# Mutations in a minibinder against nucleoside 2-deoxyribosyltransferase

Target, nucleoside 2-deoxyribosyltransferase: MQAPLVYLAGFDVFRPDAIEYGRYLKALCAAHGLEGLYPFDSEVTPGQTLHETARQIYAMNVAMIQRCSAVLANLNVFRGLEPDSGTAFEVGMAVALNKPVWVYFEPVASLRELVVHDDNGLDRNGFTVEDFELPRNLMLACSWAGTSSTVELGAEALAKYLSERV

Starting binder: MEEKRKKARKIRRKLVKNGLFLKLFREILKEGGNDKEFAELILFILRNPDKFEEIFLNLDGSEEDKEKVVKKVIKIFKEEKEKEKNN

Backbone model:
């Protein structure tokens, strides 16, 4: 019996303790009968330029997404008021490949709770702050299979979700 | 059966709220354990809520108390694992 492969998407790879945290995330998956695929697990070829290394990492992460049964994605805000752009890209790719995406983030009722806006719903640069009563941009919020408030709850919920589909 | 599941859910909430999953993982590794042992520990806690209910209900949220609780939980787990080996 093979555990479902779960691609672990998120800005967690930029943590000061990213290697230890990656091991933690994989152990958390294992506790729920899942096998985690973590972006920093792949070996890069030594002696490459920075651009060659970036292309290799991209290719290896795409291959992991293609292999996985599901994605568990960290959609907490990162370096601003939006999720990590790389993670958002990976969610879109997984959805297009018909793979379920389970996301986790600190709960908010809507984007209007995160983004400062005036009485006309405009941000400080005059752009409309969307008002769909969704906690993230509609392309993410309309595409995910489910949400949890933390990665620990997300791993458990995704495991249950996958067991019910099989 | 229903009471046991309710206790396990309460314990899980406490583990999440106080960041204890990661602390337990770190302590297992510090003591020479591995990822499999961490998975076994988590399952043990959730399947045996009666052994842990009082410990987690009395948790006061301080970092000192969290450290004490983490070590106590791992001690109970290792003692029960040793008992199973000898049976």
């Amino acid at each position: 019996m093979q555990a479902p492969l779960v691609y672990l998407a998120g800005f967690d790879v930029f943590r000061p303790d990213a290697i230890e945290y990656g091991r933690y995330l994989k152990a958390l998956c294992a506790a729920h009968g899942l096998e985690g695929l973590y972006p920093f697990d792949s070996e890069v070829t030594p002696g490459q330029t920075l651009h060659e290394t970036a292309r290799q990492i991209y290719a290896m992460n795409v291959a992991m997404i293609q292999r996985c049964s599901a994605v568990l994605a960290n959609l907490n805000v990162f370096r601003g008021l939006e999720p990590d752009s790389g993670t958002a890209f990976e969610v879109g790719m997984a959805v297009a490949l018909n793979k379920p995406v389970w996301v986790y983030f600190e709960p908010v009722a809507s984007l209007r709770e995160l983004v400062v806006h005036d009485d006309n719903g405009l941000d400080r640069n005059g752009f409309t702050v969307e008002d769909f009563e969704l906690p993230r941009n509609l392309m993410l919020a309309c595409s995910w299979a489910g949400t949890s408030s933390t990665v620990e709850l997300g791993a458990e919920a995704l495991a249950k979700y996958l067991s019910e589909r099989v | 059966m229903e009471e046991k599941r309710k206790k396990a859910r309460k314990i899980r909430r406490k583990l999440v709220k106080n960041g204890l999953f990661l602390k337990l993982f770190r302590e297992i590794l510090k003591e020479g354990g591995n990822d499999k042992e961490f998975a076994e520990l988590i399952l043990f806690i959730l399947r045996n809520p009666d052994k842990f209910e009082e410990i987690f209900l009395n948790l006061d949220g301080s970092e000192e108390d969290k450290e004490k609780v983490v070590k106590k939980v791992i001690k109970i787990f290792k003692e029960e694992k040793e008992k199973e080996k000898n049976n």

All structures and binding outcomes described here are computational predictions rather than measurements.

## 1. V16A

The V16A variant is predicted to keep about the affinity of the starting design, which is the first baseline. In binder helix 1, V16 packs against target T150 and L153, whereas the smaller alanine reaches only T150. The additional contact made by valine appears to contribute little, and the baseline is unchanged.

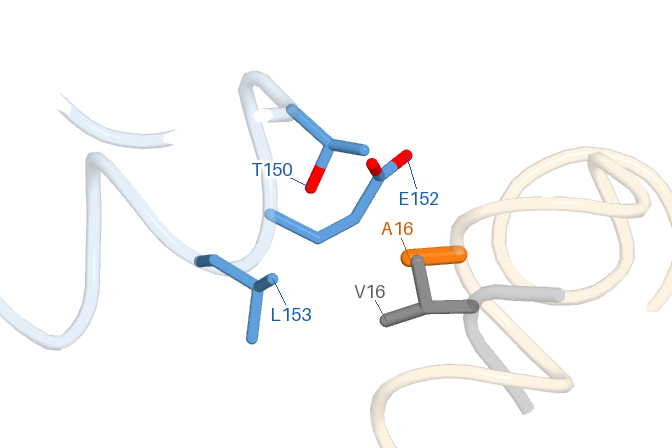
V16A beside target T150, E152 and L153, with the old side chain in gray, the new one in orange and target residues in blue. These views use one predicted model apiece and draw its polar contacts as dashes; the text counts only contacts that most of the models share.

## 2. F21P + N86E

The predicted effect of F21P + N86E on binding is roughly neutral. In binder helix 2, F21 lies against target Y24, L28 and E152, and proline retains Y24 and E152. Binder V16 meanwhile exchanges target L153 for E152. Position 86, in helix 5, has no stable target contact with either side chain. The aromatic ring at 21 seems dispensable, but neither mutation is adopted here.

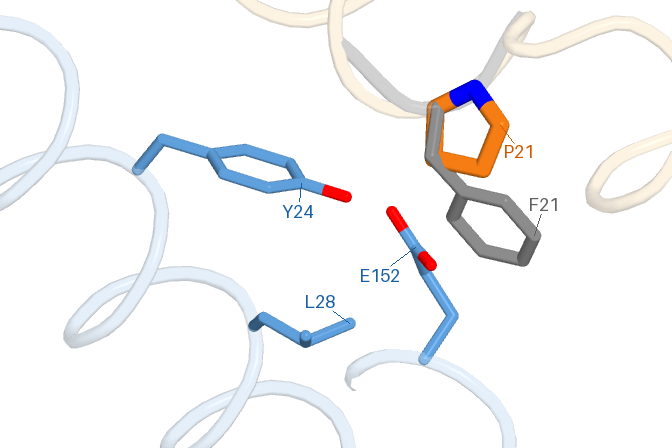
F21P with target Y24, L28 and E152.

## 3. L57E

L57E is classed as approximately affinity-neutral in the prediction. Neither leucine nor glutamate at this site in binder helix 4 makes a lasting contact with the target, which may explain why the added charge matters so little. The starting design remains the baseline.

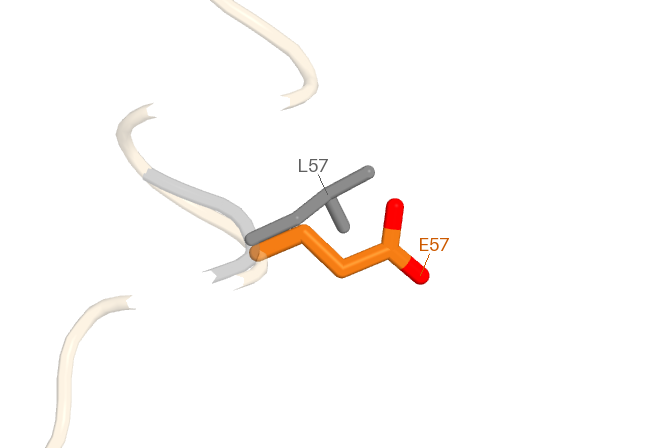
L57E, with no target residue near enough to be drawn.

## 4. A39L

The predicted affinity of A39L trails that of the baseline. A39, in binder helix 3, rests against target A31, and the leucine variant yields no reliable bound structure. Facing alanines let helices approach closely, so a plausible inference is that leucine needs more room than this site offers. A39 is retained.

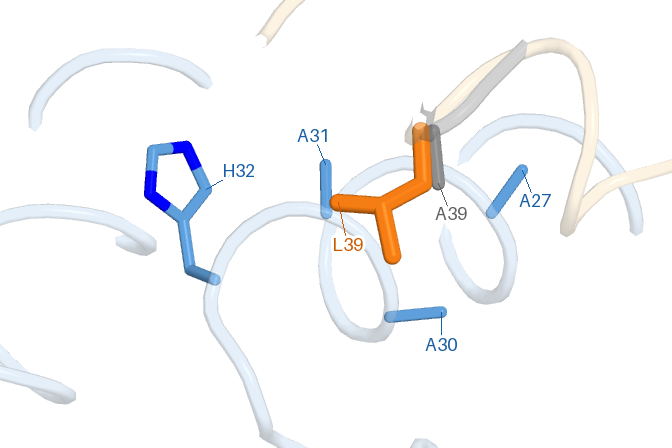
A39L superimposed on the earlier design's pose, with target A27, A30, A31 and H32.

## 5. R12A + F21Y

R12A + F21Y is probably a neutral change for modelled binding. R12, in binder helix 1, packs against target E156 and forms a salt bridge with it, and alanine gives up both interactions. Tyrosine at 21 preserves the contacts of phenylalanine with target Y24, L28 and E152. The salt bridge therefore looks nonessential, although the tyrosine could be masking a small cost. The baseline stays the same.

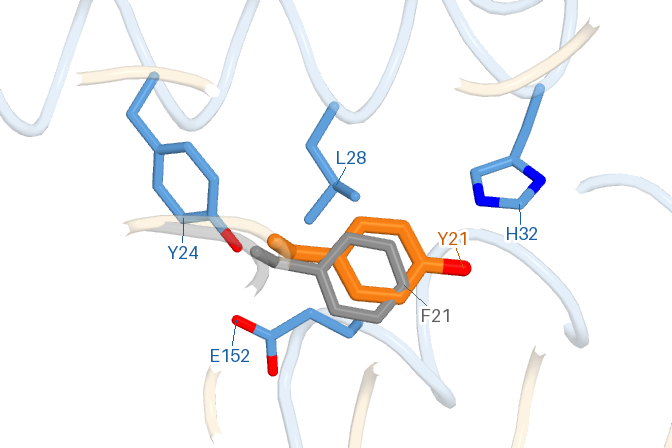
F21Y with target Y24, L28, H32 and E152.

## 6. V16A + L43R

The predicted interface of V16A + L43R is likely better than that of the baseline. L43, in binder helix 3, only grazes target A31, whereas arginine donates a hydrogen bond to the backbone of target A30. A16 now contacts target L153 but not T150, and binder F21 loses target L28.

Because V16A alone is about neutral, L43R is the likelier source of the gain. Its long side chain can reach a backbone carbonyl, with which leucine's side chain cannot hydrogen bond. Both mutations enter the baseline.

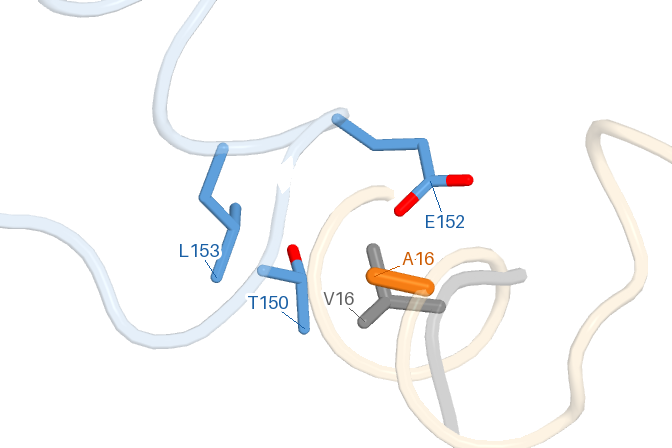
V16A with target T150, E152 and L153.

## 7. A16Q + R43K

The A16Q + R43K variant is expected to lose affinity. In the baseline, binder A16 touches target L153 and binder R43 bonds to the backbone of target A30, but the variant cannot be placed on the target with confidence. Glutamine may be too long or polar for a site that accepts alanine and valine. Lysine keeps the positive charge but lacks arginine's reach and broad hydrogen-bonding group. Either change could be responsible, and both are discarded.

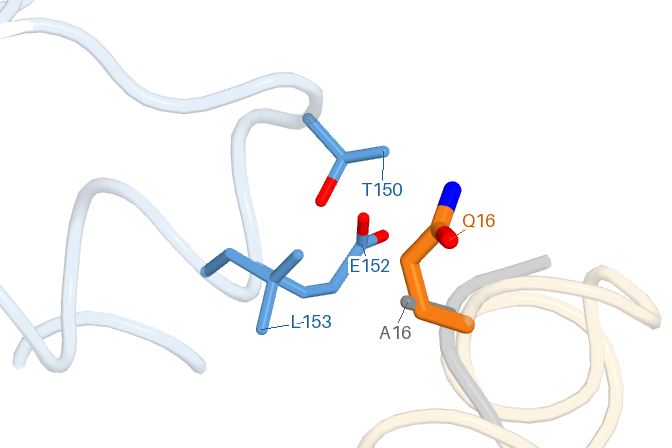
A16Q with target T150, E152 and L153.

## 8. F25A

The predicted effect of F25A on binding is strongly negative. F25, in binder helix 2, packs across target R23, Y24 and A27, and no dependable binding pose remains once its ring is removed. This single mutation suggests that F25 is an anchor, covering a stretch of target helix that a methyl group cannot span. Phenylalanine is kept.

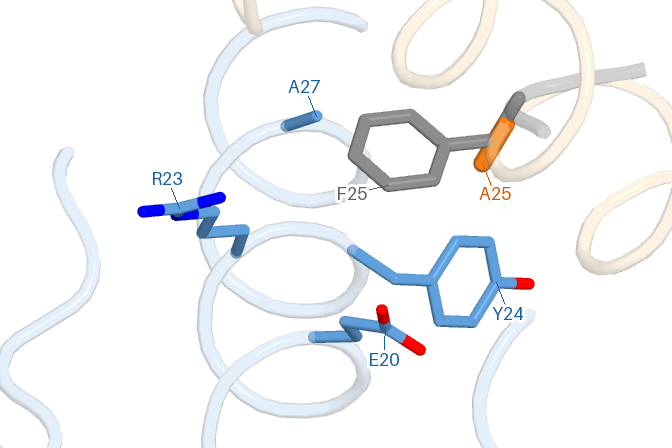
F25A with target E20, R23, Y24 and A27.

## 9. D35E

The prediction classes D35E as affinity-enhancing. At this position in binder helix 3, both aspartate and glutamate form a salt bridge with target R23 and pack against target A27, so the contacts alone do not explain the gain. The extra methylene may allow a more relaxed ion pair, and glutamate generally suits helices better than aspartate. D35E joins the baseline.

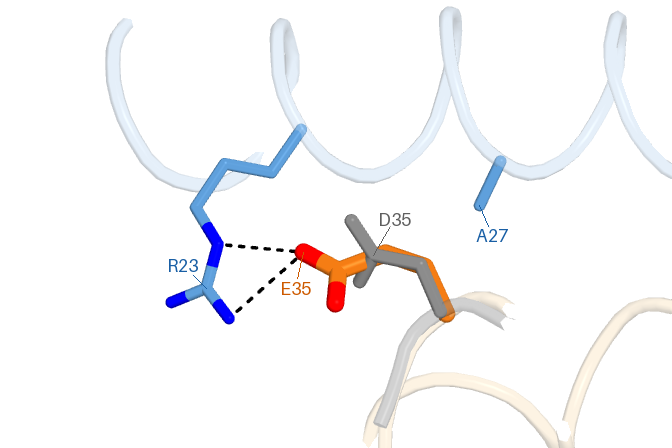
D35E with target R23 and A27.

## 10. R26Y + E35R

The predicted affinity of R26Y + E35R falls far below that of the baseline. R26, in binder helix 2, forms salt bridges with target D17 and E20 despite lying near the like-charged target R15, while binder E35 pairs with target R23. The variant has no trustworthy pose. Tyrosine removes the charge facing the acidic patch, and arginine at 35 would set a positive charge against R23. Both changes plausibly hurt, and neither is kept.

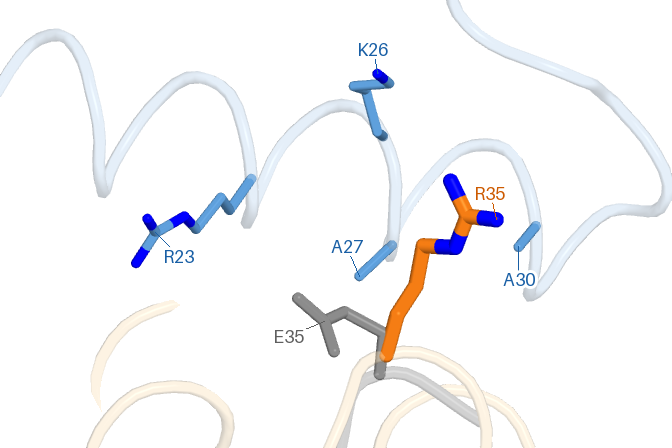
E35R with target R23, K26, A27 and A30.

## 11. R13D + L22K

R13D + L22K is predicted to be a worse binder. L22, in binder helix 2, packs against target Y21 and Y24. Lysine maintains this packing but brings a positive charge close to target R15. Position 13, in helix 1, only skims target L153 before and after, and binder F21 regains target L28. Repulsion and a less hydrophobic partner for the tyrosines could explain the loss, though aspartate may also weaken helix 1. The baseline is unchanged.

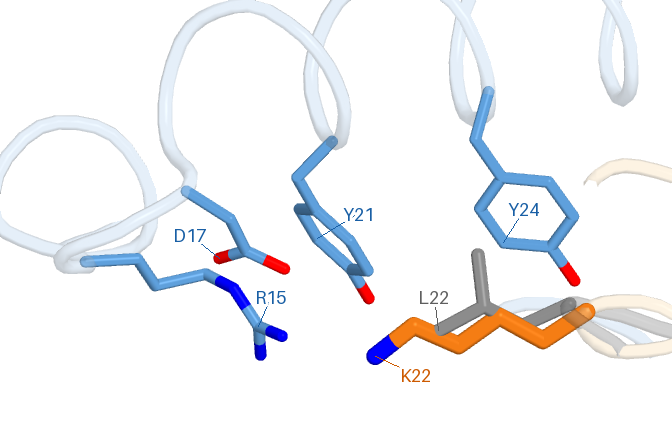
L22K with target R15, D17, Y21 and Y24.

## 12. R13E + F21P

The modelled interface of R13E + F21P is likely better than that of the baseline. Binder E13, like the arginine it replaces, has only marginal contact with target L153, and P21 touches target Y24 and E152 just as F21 does. The contacts offer no clear explanation. Proline can be accommodated near the start of a helix, but F21P was part of a neutral variant on the starting background, and the gain cannot be assigned to either mutation. Both are carried forward.

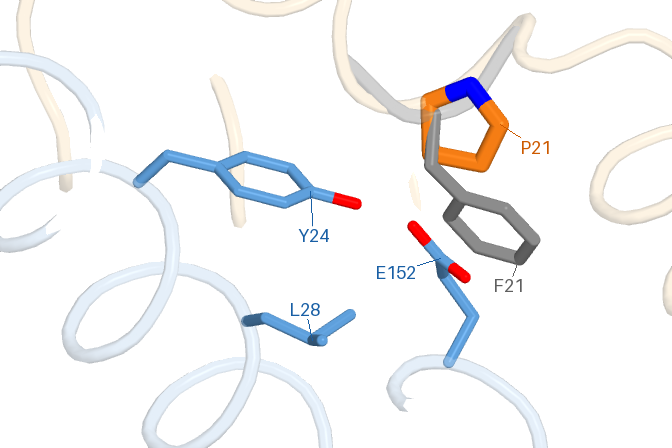
F21P with target Y24, L28 and E152.

## 13. E13D + R26Y

The E13D + R26Y variant is predicted to lose much of the baseline's affinity. Binder Y26 still packs against target E20 and makes a hydrogen bond to target D17, but the salt bridges to these residues disappear. Binder L29 gains packing against target R23, and position 13 stays peripheral. Both variants containing R26Y fare very poorly, which suggests that the acidic patch needs a positive partner, although neither tests that mutation alone. E13 and R26 are retained.

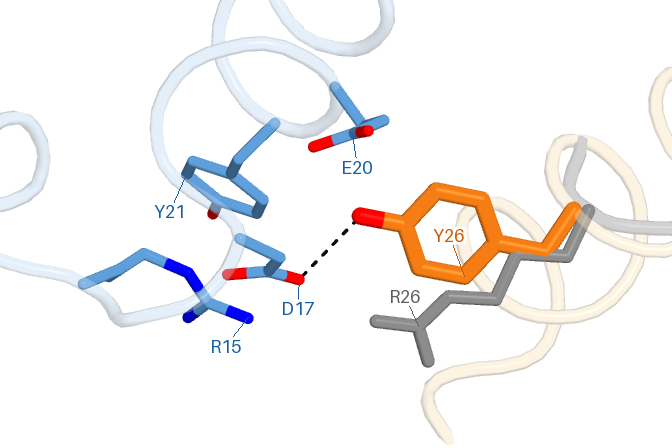
R26Y with target R15, D17, E20 and Y21.

## 14. F25Y + F38P

The computed effect of F25Y + F38P on binding is negative. Binder Y25 preserves the packing against target R23, Y24 and A27. In helix 3, however, F38 packs against target Y24 and A27, whereas proline scarcely reaches A27. Binder E35 loses its salt bridge to target R23 and its contact with A27, and binder A39 shifts from target A31 to A27. These changes suggest that proline both removes an aromatic contact and distorts the helix, though a cost from F25Y is not excluded. The pair is rejected.

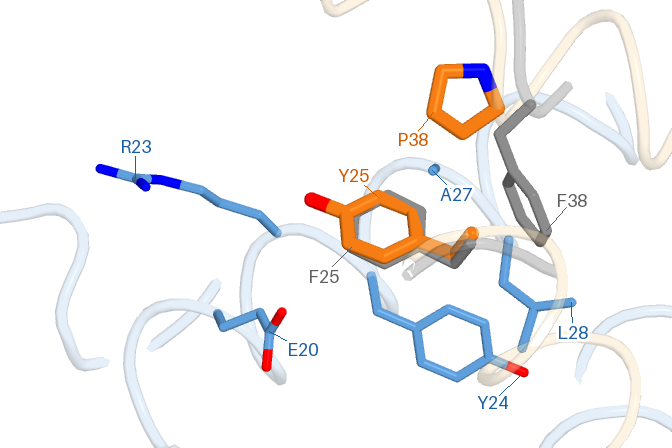
F25Y + F38P with target E20, R23, Y24, A27 and L28.

## 15. L29A + A39W

L29A + A39W is classed as strongly affinity-reducing in the prediction. In the baseline, L29 in binder helix 2 only brushes target R23, while binder A39 fits against target A30 and A31. No convincing complex emerges for the variant. Together with A39L, this points to a lack of space at position 39, although shortening L29 may add to the loss. The baseline stands.

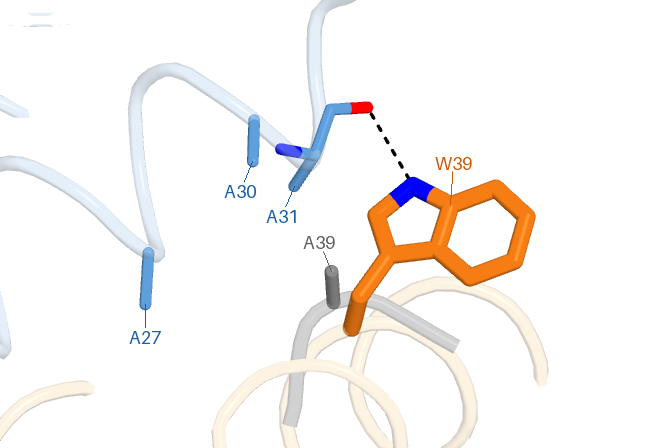
A39W with target A27, A30 and A31.

## 16. F25L + I42L

The expected affinity of F25L + I42L trails that of the baseline by a wide margin. Binder F25 normally covers target R23, Y24 and A27, and I42 in helix 3 packs against target A31. The variant's placement is uncertain even though both sites remain hydrophobic. Given the result for F25A, leucine may be a poor substitute for the flat ring, but the altered branching at 42 could also matter. Neither mutation is adopted.

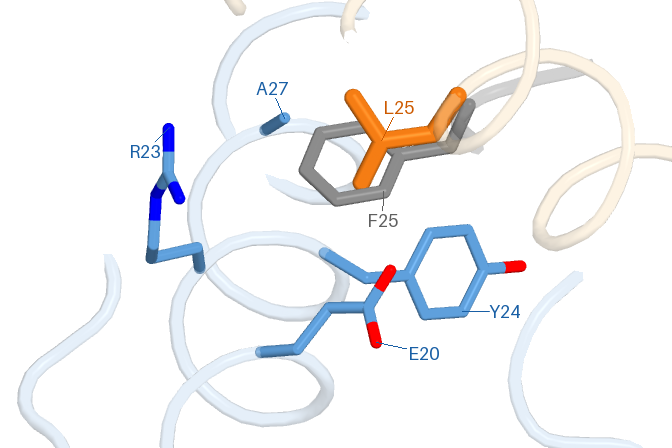
F25L with target E20, R23, Y24 and A27.

## 17. E13D + L22Q

E13D + L22Q is probably a worse binder, according to the prediction. Binder Q22 retains the contacts of leucine with target Y21 and Y24, and D13 remains barely in reach of target L153. As with lysine, a polar side chain may suit the tyrosines less well than leucine does. However, both substitutions at 22 are accompanied by D13, a weak helix former, so the causes cannot be separated. The baseline is retained.

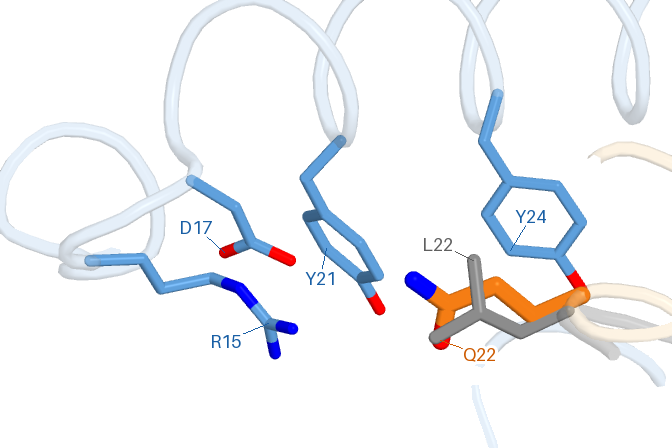
L22Q with target R15, D17, Y21 and Y24.

## 18. R12S + K72E

The predicted interface of R12S + K72E is likely better than that of the baseline. Binder R12 packs against target L153 and E156 and forms a salt bridge with E156, while serine replaces these interactions with a hydrogen bond to E156. Position 72, in helix 5, has no persistent target contact in either form. A short hydrogen-bond donor may serve here with less loss of side-chain freedom, but an indirect effect of K72E is also possible. Both mutations are kept.

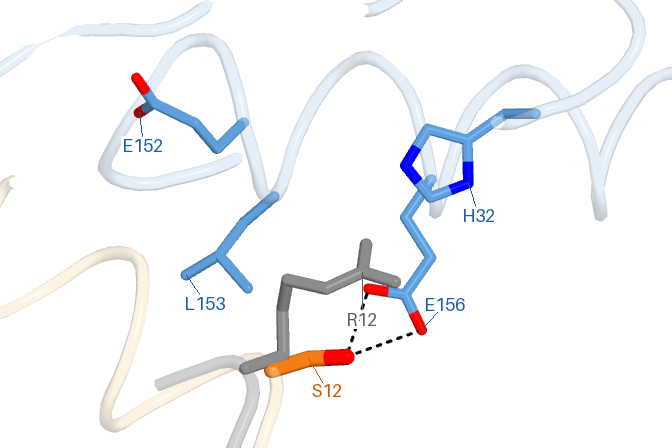
R12S with target H32, E152, L153 and E156.

## Final design

Variant 18 is the best design overall, with a confidently modelled interface and far better predicted binding than the start. It carries R12S + R13E + V16A + F21P + D35E + L43R + K72E.

Final binder: MEEKRKKARKISEKLAKNGLPLKLFREILKEGGNEKEFAELIRFILRNPDKFEEIFLNLDGSEEDKEKVVKEVIKIFKEEKEKEKNN

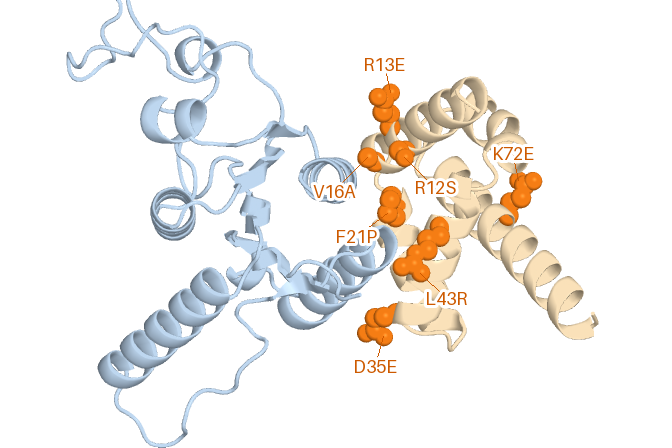
The whole final complex, with the target in pale blue, the binder in pale orange and side chains that differ from the start as orange spheres.

## What the predictions favor

The predictions favor a hydrophobic center in which binder F25 covers target R23, Y24 and A27, supported by F38 against Y24 and A27 and by L22 against Y21 and Y24. The evidence is clearest for a large ring at 25, since positions 22 and 38 are changed only in pairs. Beside target A30 and A31, binder position 39 is best left as alanine, with I42 packing nearby.

Around this center, the favored binder residues are arginine at 26 for target D17 and E20, glutamate at 35 for target R23, and arginine at 43 for the backbone of target A30 and A31. The edge is more permissive. Serine at 12 can hydrogen bond to target E156, alanine at 16 suffices against T150 and L153, and position 21 accepts proline or an aromatic residue.

The changes to avoid are a smaller side chain at binder position 25 and added bulk at 39. Evidence from paired mutations also argues against losing the charge at 26, reversing it at 35, and introducing proline at 38, polar residues at 22, aspartate at 13, or glutamine at 16 together with lysine at 43.